Biochemist: What surface does the nanobody cover on this DUF1059 domain-containing protein?

The target is: MTTEQQRDEGRTAVQVACDTEVSGCVFLMRTEADDKDRLLEITRDHVSEQHGKEYSLEEIEEQHMTDVEV

The starting nanobody, numbered sequentially along its chain, is: QVQLVESGGGLVQAGGSLRLSCAASRRSSGIIAMAWFRQAPGKEREFVAKIEFLFDEATYGDSVKGRFTISRDKGKNTVYLQMDSLKPEDTAVYYCAAISAKYYYRRLGRYDYWGQGTQVTVSS

In silico complex, binder last:
């Protein structure tokens, strides 16, 4: 017997994603909230290398990273 | 759940302008793009404009290109549709829609959340 649903409010993850239809970008990354720094660095490198845009880690965190319930 | 609330509709003379707003009621919902659609009585729903949130890039339906501008407040889940040079043919209920990456699946034209709509009427 499994315990009652122990995460009925959900588990919070962090994510960056594109809308491919508009941007042509296929990037999607979701990871654990405590793995946020790796997400930010990968996103910065992706947008720089693939799109020629220079975003700071702070800008990505504040404007482009979302909390998602999983 | 995300709730989308449109505002700014109304009656305007041809050649006039209106600005529509759409606010998402919840933050951190994984919304990655928002769009406007419209539907006139007896017609199929028509795509108007879409903005994606990572690069703030936009695309427009052919019938509104050059007259309508979609924008958003950075850091907020609020989008705007500036409608200029309005024509009687623009009369419709305008709906806000949003795409969430939460559901893992996207196809062209698929939207996970829809607002209730706001009426725009352009008189001659």
């Amino acid at each position: 017997m499994t315990t009652e649903q122990q995460r009925d409010e959900g588990r919070t993850a962090v994510q960056v994603a594109c809308d491919t239809e508009v941007s042509g970008c296929v990037f999607l990354m979701r990871t654990e909230a405590d793995d946020k720094d790796r997400l930010l660095e990968i996103t910065r490198d992706h947008v720089s290398e693939q799109h020629g845009k220079e975003y700071s880690l702070e800008e990505i965190e504040e404007q482009h990273m979302t909390d998602v319930e999983v | 759940q995300v709730q989308l609330v449109e505002s700014g509709g109304g009656l305007v003379q041809a050649g006039g302008s209106l600005r529509l707003s759409c606010a998402a009621s919840r933050r951190s919902s994984g919304i990655i793009a928002m769009a406007w659609f419209r539907q006139a009585p007896g017609k199929e729903r028509e795509f108007v404009a879409k903005i994606e949130f990572l690069f703030d890039e936009a695309t427009y339906g052919d019938s509104v290109k050059g007259r309508f501008t979609i924008s958003r407040d950075k850091g907020k889940n609020t989008v705007y549709l500036q409608m200029d040079s309005l024509k009687p043919e623009d009369t419709a209920v305008y709906y806000c829609a949003a795409i969430s990456a939460k559901y893992y699946y996207r196809r062209l034209g698929r939207y996970d959340y829809w607002g209730q709509g706001t009426q725009v009427t352009v008189s001659s």

Structural biologist: A patch of strands, helices and connecting loops. All structures and binding changes here come from computation, not measurement.

Biochemist: What does Y104F do in CDR3?

Structural biologist: Predicted binding is essentially unchanged, so the start remains the incumbent. Phe104, lacking tyrosine's hydroxyl, rests against target Leu28 and Arg30, but the start has no reliable pose for comparison.

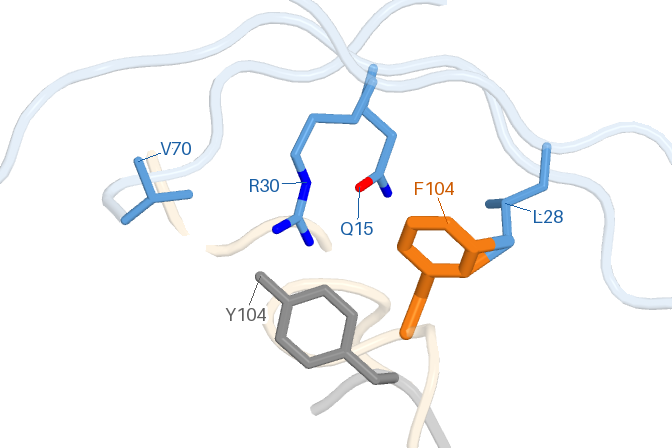
Y104F near target Leu28 and Arg30, with the old side chain gray, the new one orange and target residues blue. Dashes in these pictures mark polar contacts in a single prediction; only those that persist from model to model count as bonds in the text.

Biochemist: And L54Y+G109K, in CDR2 and CDR3?

Structural biologist: That mutant is predicted to bind more weakly. It adds bulk and charge, but neither it nor the incumbent docks convincingly, so contacts cannot say why.

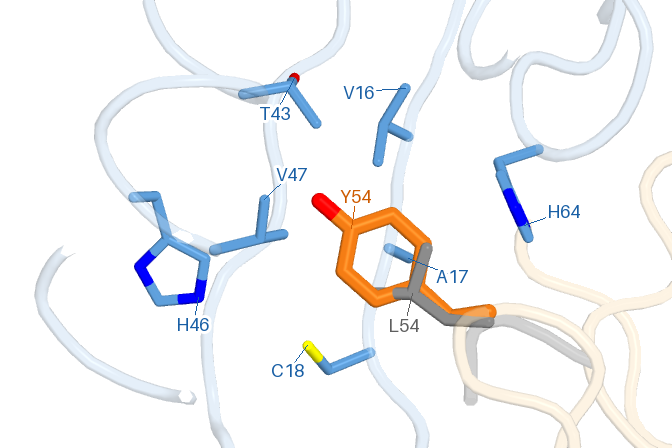
L54Y with target Val16, Cys18, Val47 and His64.

Biochemist: What about A101P in CDR3?

Structural biologist: Predicted binding is much stronger, and this becomes the incumbent. A credible pose emerges, although Pro101 only grazes target Gln15 and Thr66 through Val68. Proline restricts the backbone, so it may hold the loop in a useful shape.

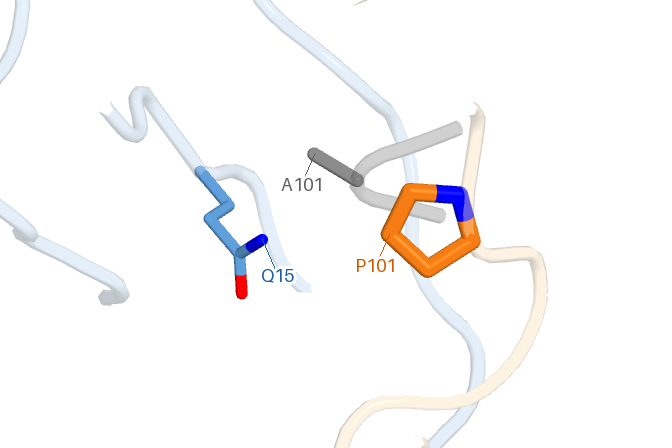
A101P beside target Gln15, with the old binder overlaid on the new pose.

Biochemist: How does S29D fare in CDR1?

Structural biologist: It is predicted to bind far more weakly. Ser29 skimmed target Met65 through Asp67; Asp29 hydrogen-bonds to the backbone of target Glu69. The pose shifts, and binder Gly30 trades its bonds to target Met65 and Thr66 for one to Asp67. Another negative charge may suit this acidic stretch poorly.

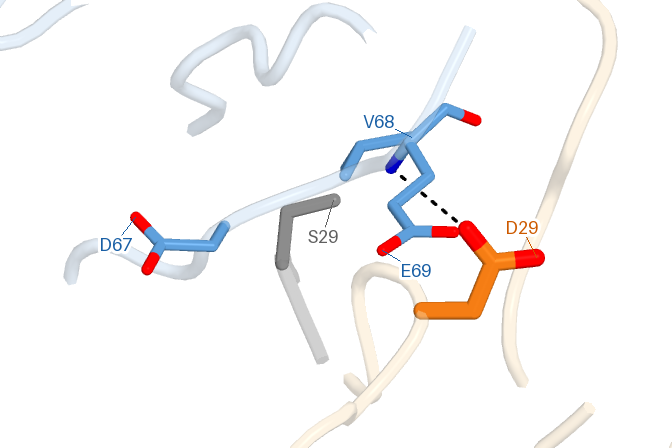
S29D with target Asp67, Val68 and Glu69.

Biochemist: And K102G in CDR3?

Structural biologist: Predicted binding is weaker. Lys102 formed a backbone-to-backbone hydrogen bond with target Glu69, whereas Gly102 merely brushes target Arg30 in a shifted pose. Glycine could still make that bond, so added flexibility or lost positive charge may be responsible.

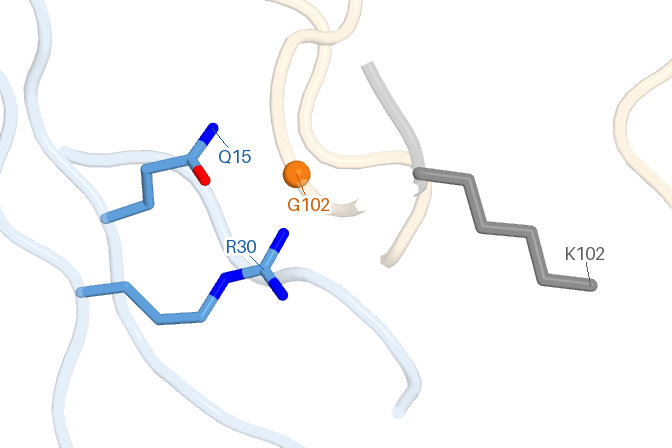
K102G with target Gln15 and Arg30.

Biochemist: What happens with F55L in CDR2?

Structural biologist: The mutant is predicted to bind more tightly and takes over as incumbent. Phe55 lay against target Cys18, Ser23, Cys25, Val47 and His51; Leu55 meets just His51 and Lys53. However, binder Leu54 now reaches target Val16 and Cys18, and binder Asp56 forms a salt bridge with Lys53. The smaller side chain may let its neighbours settle, outweighing lost CDR1 contacts.

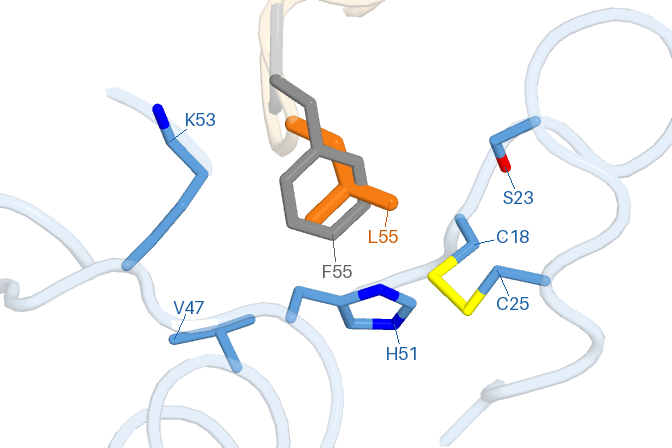
F55L among target Cys18, Val47, His51 and Lys53.

Biochemist: And F53Y+R106P, in CDR2 and CDR3?

Structural biologist: Predicted binding is much weaker. Either ring at binder position 53 hardly meets target Tyr55 and His64, and neither residue at 106 makes lasting contact. Binder Glu52 gains a hydrogen bond to target Asp19, but the Asp56 salt bridge disappears. Neither edit can be singled out.

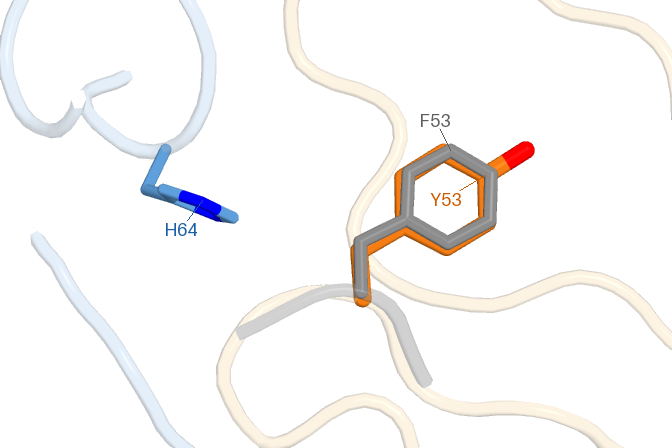
F53Y beside target His64.

Biochemist: What about G30A+L55I, in CDR1 and CDR2?

Structural biologist: This pair is predicted to bind more tightly, giving a new incumbent. Binder Gly30 only skirted target Thr66, while Ala30 leans on target His64. Ile55 keeps the contact with target His51 but leaves Lys53, and binder Glu52 gains hydrogen bonds to target Ser23 and the Asp19 backbone. Both edits restrict the backbone and may steady their loops, but their contributions cannot be separated.

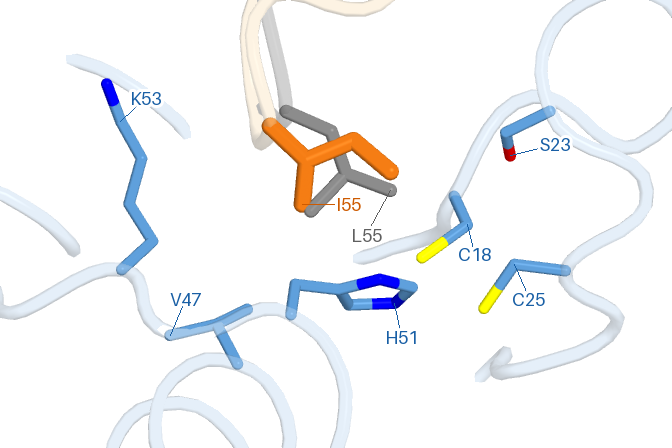
L55I with target Val47, His51 and Lys53.

Biochemist: What does K102E do in CDR3?

Structural biologist: It makes predicted binding far weaker. Glu102 loses the backbone bond to target Glu69 and just grazes target Arg30. Binder Tyr104 also loses its own bond to Glu69 and its packing against Arg30 and Val70. Reversing the charge near an acidic strand plausibly unsettles the loop.

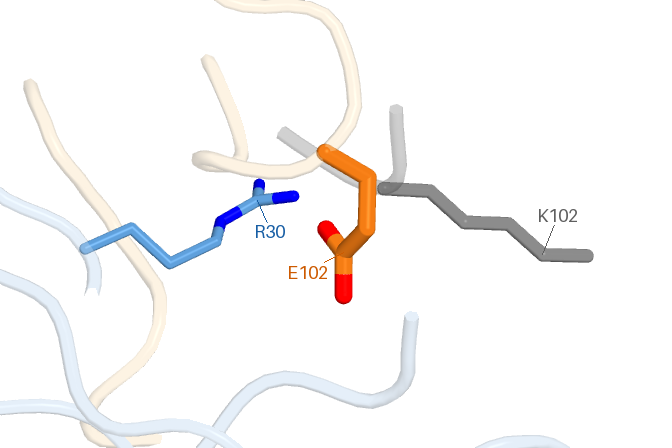
K102E beside target Arg30.

Biochemist: And with a CDR1 edit, as A30F+K102E?

Structural biologist: That mutant is predicted to bind much more weakly. Binder Phe30 gives up alanine's contact with target His64 and scarcely reaches Thr66, while Glu102 has no stable partner. Hydrogen bonds from binder Glu52 and Tyr104 vanish too. K102E is costly alone, so the phenylalanine's share is unclear.

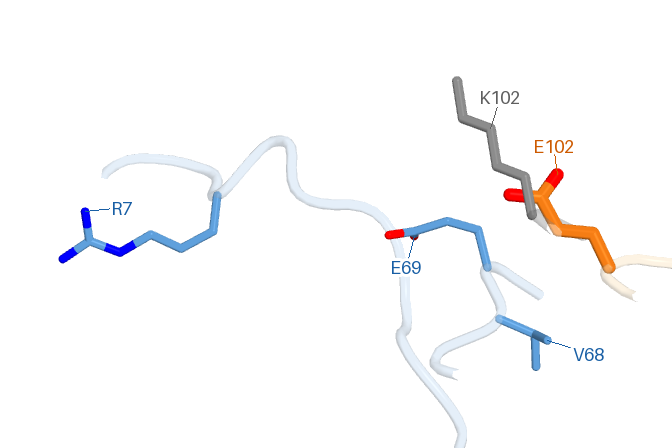
K102E with target Arg7, Val68 and Glu69.

Biochemist: How about P101D in CDR3?

Structural biologist: Predicted binding is far weaker. Asp101 does more at the surface than proline, hydrogen-bonding to target Gln15 and pressing on Thr66, yet binder Glu52 loses both its hydrogen bonds. Since alanine also fares poorly here, proline's value probably lies in loop shape.

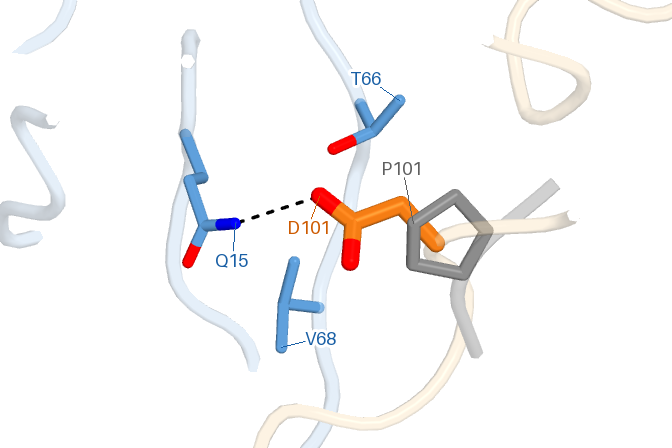
P101D with target Gln15, Thr66 and Val68.

Biochemist: And A30F+F53Y, in CDR1 and CDR2?

Structural biologist: Together they give weaker predicted binding. Binder Phe30 sits on target Glu62 instead of His64, Tyr53 remains as peripheral as phenylalanine, and the Glu52 hydrogen bonds go. A ring may be too bulky for alanine's spot, though neither edit is tested alone.

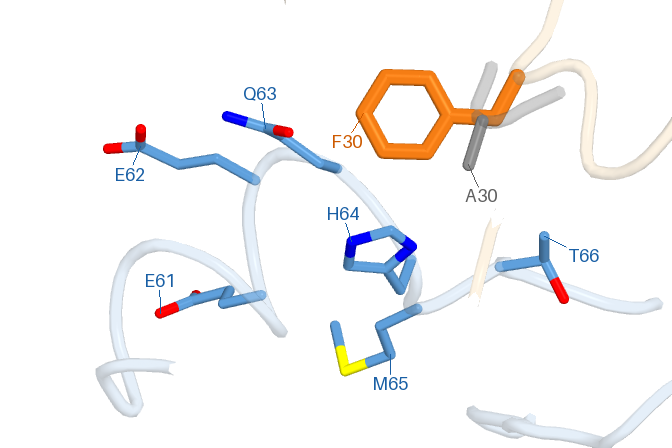
A30F with target Glu62, His64 and Thr66.

Biochemist: What about I55L+K102E, in CDR2 and CDR3?

Structural biologist: It is predicted to bind far more weakly. Leu55 adds target Cys25 and Val47 to the His51 contact, but binder Glu52 again loses its hydrogen bonds. Glu102 keeps the backbone bond to target Glu69 here, so that bond alone is not enough. Every mutant carrying Glu102 suffers heavily, which points toward its charge.

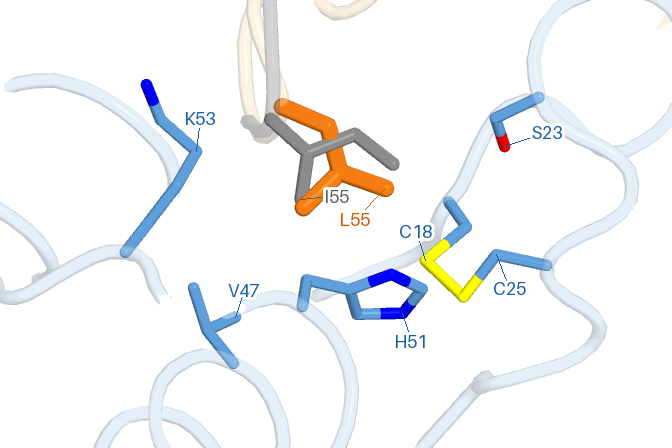
I55L with target Cys25, Val47 and His51.

Biochemist: And E57D in CDR2?

Structural biologist: Predicted binding stays about level, and the incumbent stands. Glu57 lay against target Ser23; the shorter Asp57 touches both Ser23 and Val22. Either acid seems tolerated.

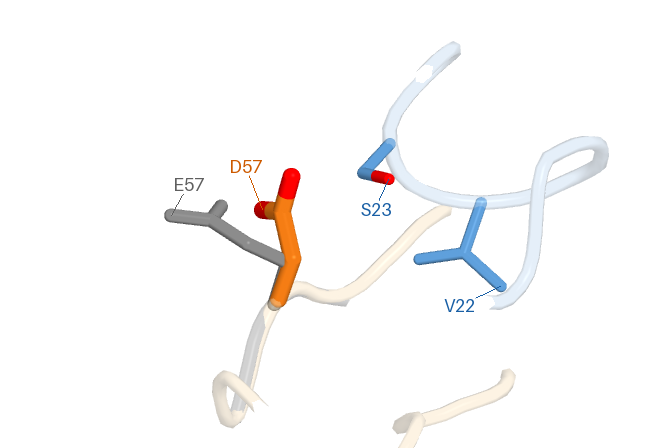
E57D with target Val22 and Ser23.

Biochemist: What does Y103D do in CDR3?

Structural biologist: Predicted binding becomes weaker. Tyr103 rested on target Glu69, while Asp103 makes only glancing contact with it and Val68. A broad packing surface gives way to a small acid beside another acid, probably a poor exchange.

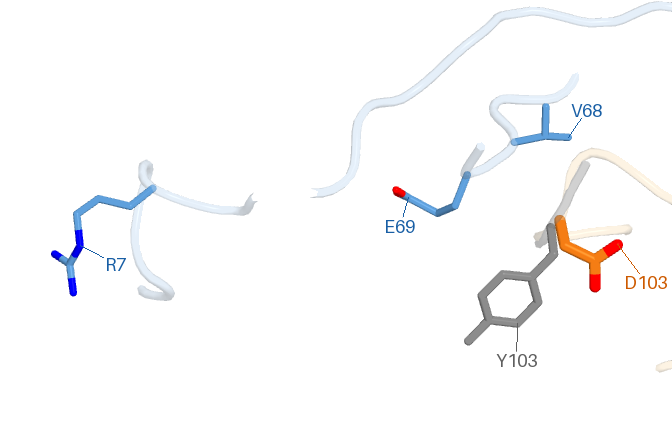
Y103D with target Val68 and Glu69.

Biochemist: And L54N in CDR2?

Structural biologist: The mutant is predicted to bind much more weakly. Leu54 nestled among target Val16, Cys18, Val47 and His64, with its backbone hydrogen-bonded to target Tyr55. With Asn54, no dependable pose remains. Asparagine is similar in size but polar, suggesting that this pocket needs a hydrophobic occupant.

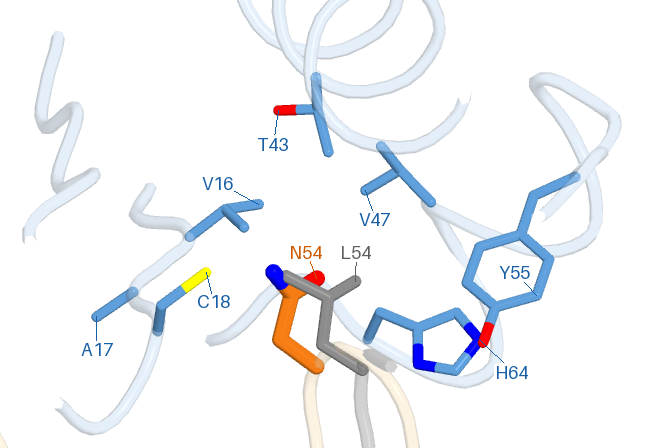
L54N with target Val16, Cys18, Val47, Tyr55 and His64.

Biochemist: Which design comes out best overall?

Structural biologist: The one carrying G30A+F55I+A101P. It has a confidently modelled interface and is predicted to bind far more tightly than the start.

Its sequence is: QVQLVESGGGLVQAGGSLRLSCAASRRSSAIIAMAWFRQAPGKEREFVAKIEFLIDEATYGDSVKGRFTISRDKGKNTVYLQMDSLKPEDTAVYYCAAISPKYYYRRLGRYDYWGQGTQVTVSS

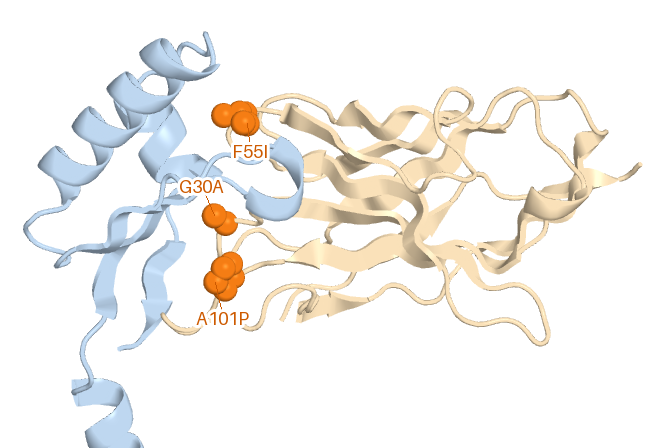
The final complex, with the target pale blue, the binder pale orange and side chains that differ from the start as orange spheres.

Biochemist: So what does this target want from a binder?

Structural biologist: In CDR2, the predictions favor hydrophobic Leu54 in the pocket around target Val16, Cys18 and Val47, with isoleucine or leucine at binder position 55 against target His51. Polar contacts surround them: binder Lys50 pairs with target Asp19 and Glu21, binder Asp56 with target Lys53, and binder Glu52 hydrogen-bonds to target Asp19 and Ser23.

In CDR3, they favor rigid Pro101, positive Lys102 and aromatic Tyr103 and Tyr104, with the backbones of 102 and 104 bonded to target Glu69. In CDR1, small Ala30 fits against target His64, though its separate benefit is untested.

They disfavor acids at binder positions 29 and 101 through 103, glycine at 102, asparagine at 54 and phenylalanine at 55. Extra contacts at an edited residue can mislead, because the rest of the interface may pay for them.